Designing a nanobody against ribosomal protein S8

The surface this nanobody covers is a patchwork of helix, strand and loop, where lysines and arginines lie beside exposed aromatic rings. It belongs to ribosomal protein S8 from Candidatus Nanohaloarchaea, whose sequence here may be a single domain. Every structure and effect on binding described below comes from computation, and none from experiment.

Target sequence: MTNDTTASALNAIDNALKAGKQEAHLSPTSTTVRDTLLKLQEHTYIKVFEEVEDGRGDQFRVHLEDASINRIKPVKPNFFVGSDEYQKWEKRHLPARGFGDLIVTTPQGIMTHEEAREQNLGGRLLGYVY

Starting nanobody: EVQLVESGGGLVQAGGSLRLSCAASGFDFSKYAYYWYRQAPGKEREWVAAILKGGGTKYADSVKGRFTISRDNSKNTVYLQMNSLKPEDTAVYYCNVFLYTGGDDVAAYWGQGTQVTVSS

The predicted pose of the binder on its target:
């Protein structure tokens, strides 16, 4: 049993990429994982994913062949980051200004740090991708 | 050994064009995405453009419509065509690639950079 489905999902994607696999299989599904995948798709880190019924809690199947991810990792613990504190976290995890994204959960949903900053929202840091 | 060597920088007047090249060696060129970054004096290095394994491209807002990234897998070379240059484009330009080093880590490899200077 896992207590952090989202962290497991991010690690599964990263591990599949390192292994050169064409797909990552994420289970169990959750709304947070789905919303995270949609955000990754919106920012063109992944192209397509599918939710597949398996009778046990379903899974996401993420196609990696056209993905543009060098690294994707959870951040634990899920620190709260104020709307004016994103710069220190981007410098900590991302390799250059303007490159990559922090993934945060905010009162208005899953966002990148730049989207959250623009809306003046703080949130909890889920992970990063680049 | 992994090497990236940038070339093509120089002095150009505003409105002019330059084409940068990044020659890669020591690894299988076709398997990776490539990135251009720049760093002006006293500033952080910033991302400029990316070209993915499949040829898809992305650009920073500040250069979109003026710069074009491309690749030639037969020559192991990445290009950055820079048109309509502005004084604020003045910087050292770097190319980079991310490679796995055989563990759980990914490593960034950078060239030494090529200077671009745009005069008004």
């Amino acid at each position: 049993m896992t207590n952090d489905t989202t962290a497991s999902a991010l690690n599964a994607i990263d591990n599949a990429l390192k292994a050169g696999k064409q797909e990552a299989h994420l289970s169990p599904t959750s709304t947070t994982v789905r919303d995270t995948l949609l955000k990754l798709q919106e920012h063109t880190y992944i192209k397509v994913f599918e939710e597949v019924e398996d009778g046990r809690g379903d899974q996401f199947r993420v196609h990696l062949e056209d993905a543009s991810i060098n690294r994707i990792k959870p951040v634990k613990p899920n620190f709260f980051v104020g709307s004016d504190e994103y710069q220190k976290w981007e410098k900590r995890h991302l390799p250059a200004r303007g490159f990559g994204d922090l993934i945060v959960t905010t009162p208005q949903g899953i966002m990148t740090h730049e989207e959250a900053r623009e809306q003046n929202l703080g949130g909890r840091l889920l992970g990063y991708v680049y | 050994e992994v090497q990236l060597v940038e070339s093509g920088g120089g002095l150009v007047q505003a409105g002019g064009s330059l084409r940068l090249s990044c020659a890669a060696s020591g690894f299988d060129f076709s398997k990776y995405a490539y990135y251009w970054y720049r760093q002006a004096p006293g500033k952080e290095r910033e991302w400029v453009a990316a070209i993915l394994k499949g040829g898809g491209t992305k650009y920073a807002d500040s250069v979109k419509g003026r710069f074009t990234i491309s690749r030639d897998n037969s020559k192991n070379t990445v290009y950055l065509q820079m048109n309509s240059l502005k004084p604020e484009d003045t910087a050292v330009y770097y190319c980079n690639v991310f490679l796995y080093t055989g563990g759980d880590d990914v490593a960034a490899y950078w060239g030494q950079g090529t200077q671009v200077t745009v005069s008004s």

Numbering runs sequentially along each chain. At the start, the nanobody's framework holds a target loop: Y37 and W47 pack around target F99, R45 and W47 form backbone hydrogen bonds with target R97, and E46 makes a salt bridge to that arginine. The CDR loops cover the adjoining surface. Each mutant is compared with the parent sequence, the best design so far, and all substitutions are in the nanobody.

What happens with L52I in CDR2 and F98Y in CDR3? Predicted affinity falls sharply. In the parent, L52 rests on target S68, and F98 nestles among target N70, P95, F99 and Y130. The mutant has no reliable pose; an added hydroxyl may suit that largely nonpolar pocket poorly, though either substitution could be responsible.

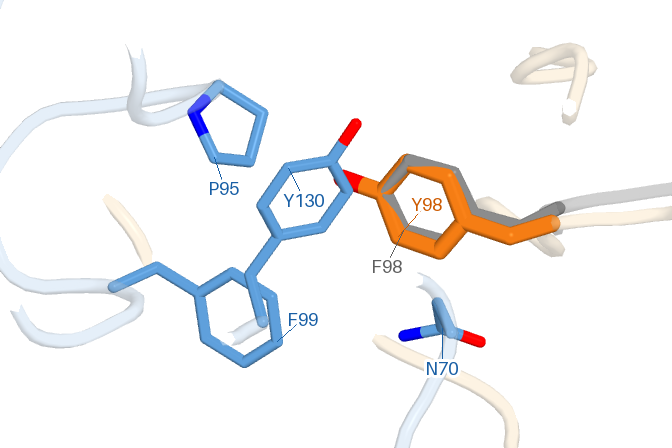
F98Y beside target N70, P95, F99 and Y130, with the old side chain gray, the new one orange and target residues blue. Dashes in these pictures mark polar contacts in a single prediction; the description keeps to bonds found in a majority of the models.

How do Y100R and D105V, both in CDR3, fare? The mutant is expected to be a weaker binder. R100 keeps the tyrosine's contacts with target K18 and the N70 backbone, and adds packing on target L17 and a salt bridge to target D14. But V105 only grazes target R71, where aspartate made a salt bridge, and that loss may outweigh the gains.

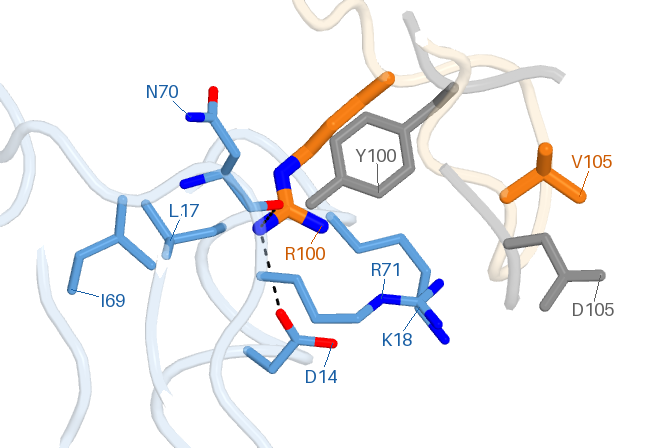
Y100R and D105V near target D14, K18, N70 and R71.

Can CDR3 take the smaller side chains of F98L and Y100S? The model makes binding far less likely. Two rings disappear, one from beside target F99 and one from against target K18. Reduced packing could explain why no dependable pose emerges.

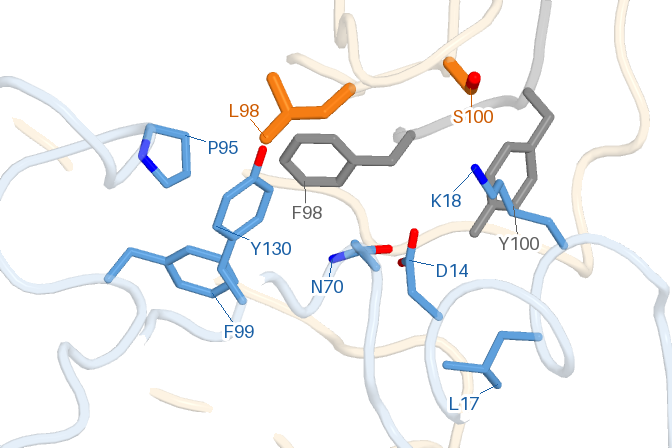
F98L and Y100S with target K18, N70, F99 and Y130.

What about D105N with V106Y, further along CDR3? This pair is expected to reduce affinity greatly. Both original residues touch target R71. Asparagine lacks the charge for a salt bridge and tyrosine needs more room than valine, but the mutant's placement is too uncertain to tell which matters.

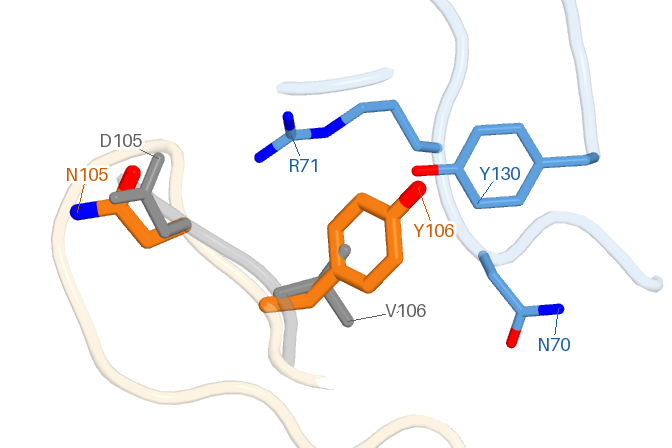
V106Y and D105N laid onto the parent's pose, near target N70 and R71.

Where does Y32N in CDR1, together with V106L, lead? Predicted affinity falls. Neither residue at position 32 makes a lasting target contact. L106 extends valine's packing from target R71 to N70 as well, and nanobody D104 now packs on target K18, but D105 loses its salt bridge to R71.

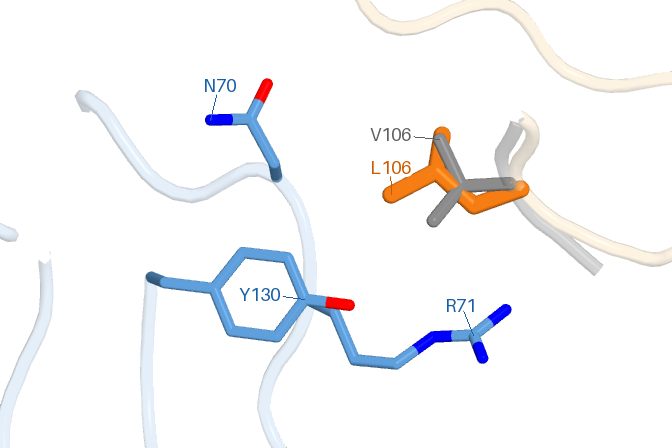
V106L beside target N70, R71 and Y130.

Suppose Y100R is paired with Y35I in CDR1? A much weaker binder is expected, with no convincing pose. Y35 hydrogen bonds to target N70 and packs on target F99, and isoleucine offers neither hydroxyl nor ring. Since R100 allowed a pose earlier, suspicion leans toward Y35I.

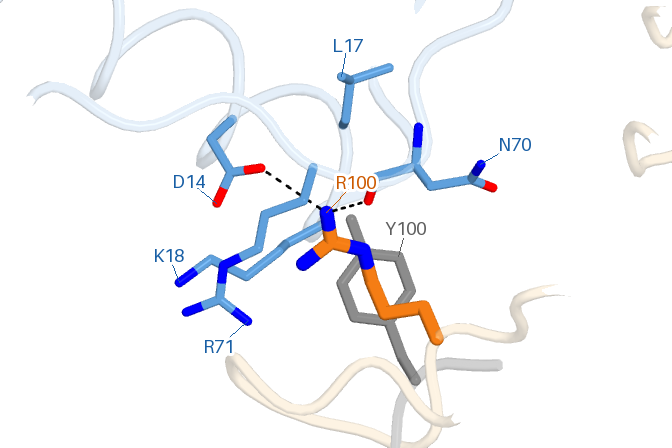
Y100R near target D14, K18 and N70.

And Y35D with F98L? Predicted affinity drops steeply. Both original rings lie against target F99, so the mutant, which the model cannot place reliably, probably leaves that hydrophobic side chain poorly covered.

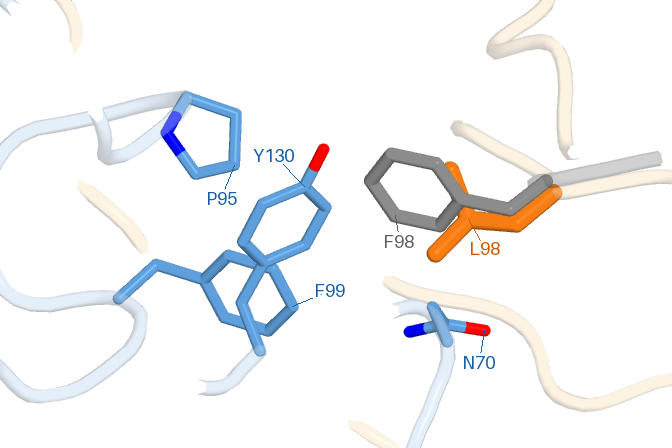
F98L laid onto the parent's pose, among target N70, P95, F99 and Y130.

What do two glutamines, L52Q and D105Q, do? By the model, this mutant is far less likely to bind. A polar amide replaces the leucine on target S68, and a neutral one replaces the charge facing target R71. With no trustworthy pose, the two effects cannot be separated.

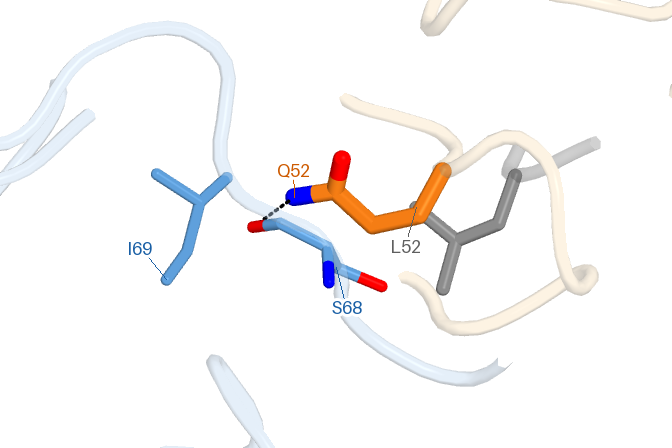
L52Q near target S68 and I69.

How does V106L behave alongside its CDR3 neighbor D104G? Predicted affinity rises, and this mutant becomes the parent sequence. G104 trades a salt bridge with target K18 for a backbone hydrogen bond to it, while L106 again packs on target N70 and R71. Y100 loses its hydrogen bond to the N70 backbone, and D105 its bridge to R71. These contacts do not readily explain the gain; glycine's flexibility may help the loop settle.

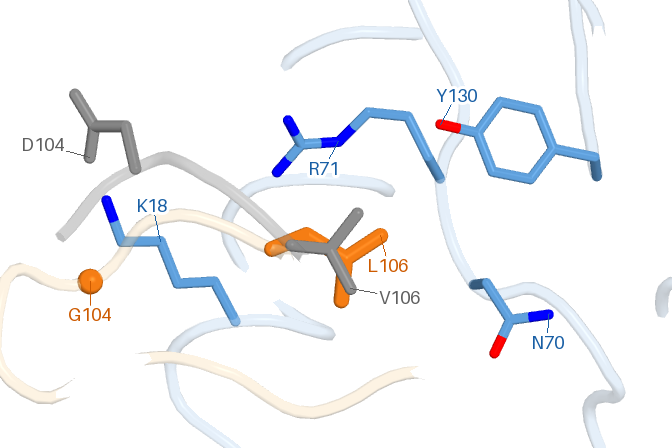
V106L and D104G with target K18, N70 and R71.

On this new parent, what follows from Y35W and Y100L? The pair is expected to reduce affinity severely. Tryptophan is bulkier and lacks the hydroxyl that tyrosine offers target N70, while leucine removes the ring lying on target K18. No firm pose remains.

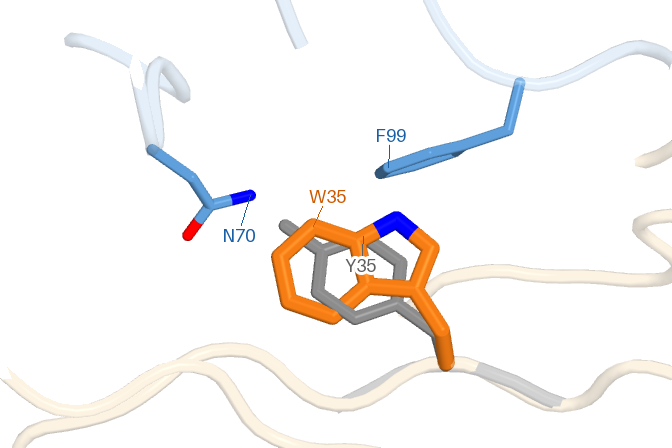
Y35W laid onto the parent's pose, beside target N70 and F99.

Is there room for Y100W and L106M? The model rates binding as much less likely. A larger ring replaces the one on target K18, and a more flexible chain replaces the leucine on target N70 and R71. Lacking a credible pose, the cause stays open.

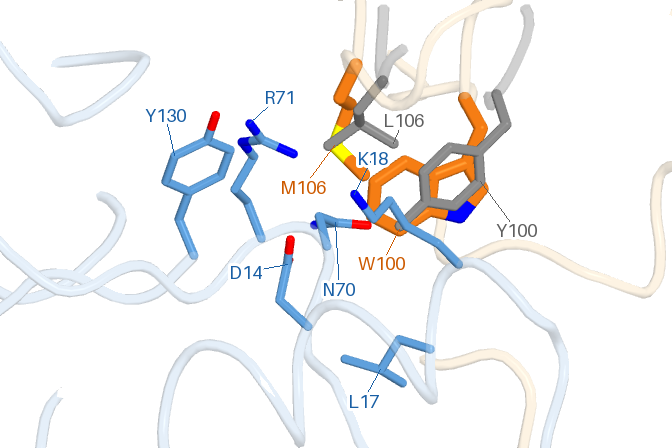
Y100W and L106M near target K18, N70 and R71.

What if F98D accompanies Y100L? Predicted affinity falls a long way, and the pose becomes uncertain. Besides changing the contact with target K18, this puts a charge where phenylalanine packs against target P95, F99 and Y130, which is probably costly.

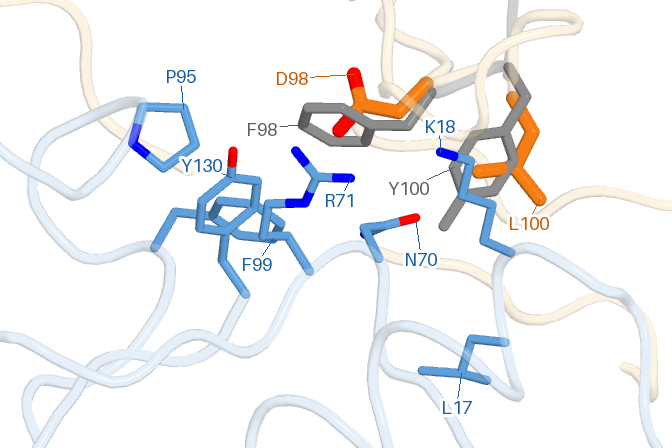
F98D and Y100L laid onto the parent's pose, near target K18, P95, F99 and Y130.

How about L52I with Y100K? This mutant is expected to bind far more weakly and has no settled pose. Lysine could repel target K18, although arginine sat there earlier. Isoleucine's different branching may also disturb the fit against target S68.

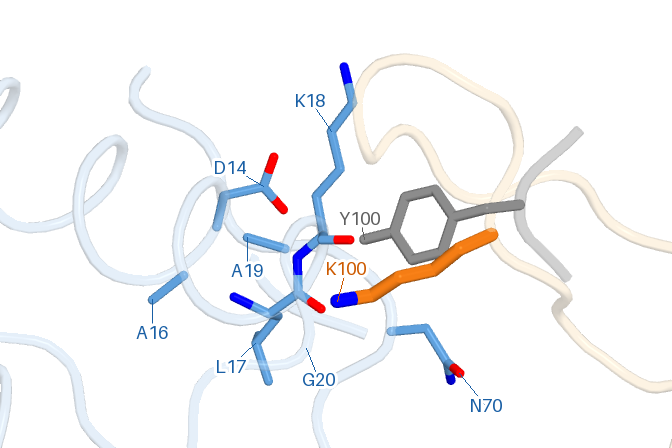
Y100K laid onto the parent's pose, near target D14, L17 and K18.

What comes of the opposite charges in Y100D and L106R? They are expected to enhance affinity, and both are carried forward. D100 gives up packing on target K18 and has no lasting contact, while R106 leaves target R71 and adds a hydrogen bond to its packing on target N70. D105 now bridges to K18 and packs on R71, though it nears the like charge of target D14. F98 loses target P95, and G104 its bond to K18. The new polar pairings may drive the gain, but neither substitution is tested alone.

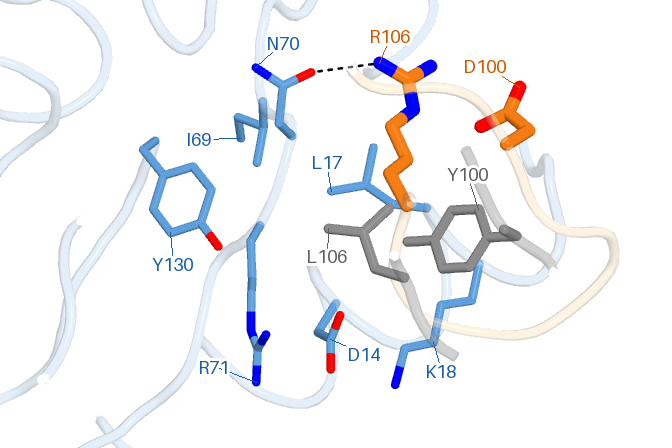
L106R and Y100D with target D14, K18, N70 and R71.

From here, what do Y35I and R106K bring? Predicted affinity plunges. Both parent residues hydrogen bond to target N70; isoleucine cannot, and the shorter lysine may not reach. The model finds no secure pose.

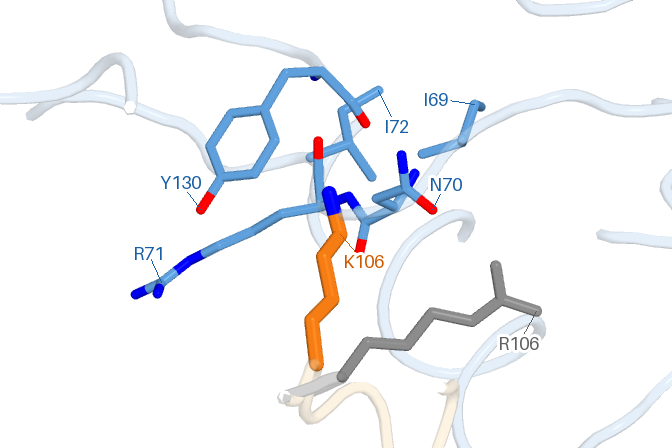
R106K laid onto the parent's pose, near target N70, R71 and Y130.

Does Y35D with K53M in CDR2 change the picture? Binding becomes far less likely by the model, again without a clear pose. K53 only brushes target E65, so losing tyrosine's contacts with target N70 and F99 seems the likelier cause.

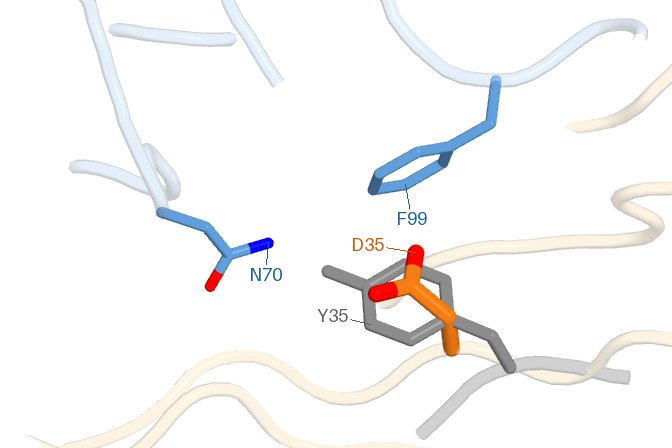
Y35D beside target N70 and F99.

What results from Y35W with F98R? A far weaker binder is expected, and its placement is unreliable. Both rings against target F99 change, one growing and the other becoming a charged chain, which plausibly disrupts their packing.

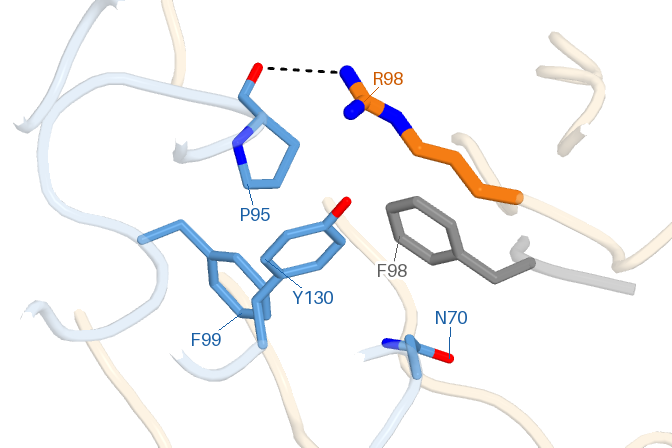
F98R among target N70, P95, F99 and Y130.

The best design carries Y100D, D104G and V106R relative to the start. Its predicted affinity is much higher, and its interface is modelled with confidence.

Final nanobody: EVQLVESGGGLVQAGGSLRLSCAASGFDFSKYAYYWYRQAPGKEREWVAAILKGGGTKYADSVKGRFTISRDNSKNTVYLQMNSLKPEDTAVYYCNVFLDTGGGDRAAYWGQGTQVTVSS

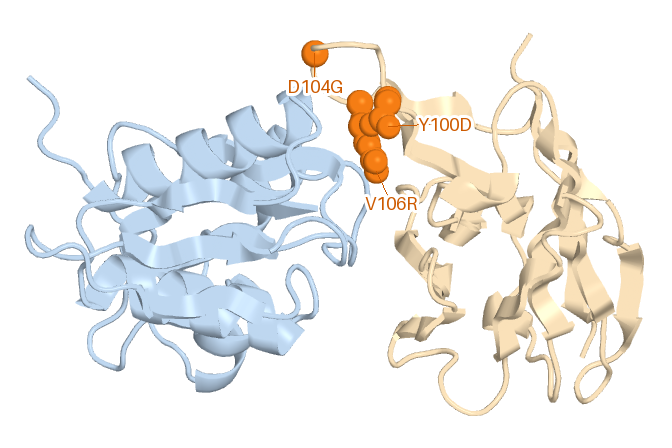
The final complex, with the target pale blue, the nanobody pale orange and side chains that differ from the start as orange spheres.

So what does this target want? The predictions favor aromatic cover for target F99, supplied by nanobody Y35, Y37, W47 and F98. Around target R97, they retain backbone hydrogen bonds from R45 and W47 and salt bridges from E44 and E46, although these framework positions are never varied. Target N70 suits hydrogen-bonding partners, here Y35 and R106. An acid at nanobody position 105 complements the basic patch, bridging target K18, R71 and K73 in the final model, with glycine at 104 and aspartate at 100 nearby.

The predictions argue against replacing nanobody Y35, F98 or L52, or neutralizing D105, since every mutant that does so fares worse. Because substitutions always come in pairs, these are patterns across mutants, and no single residue's contribution is established.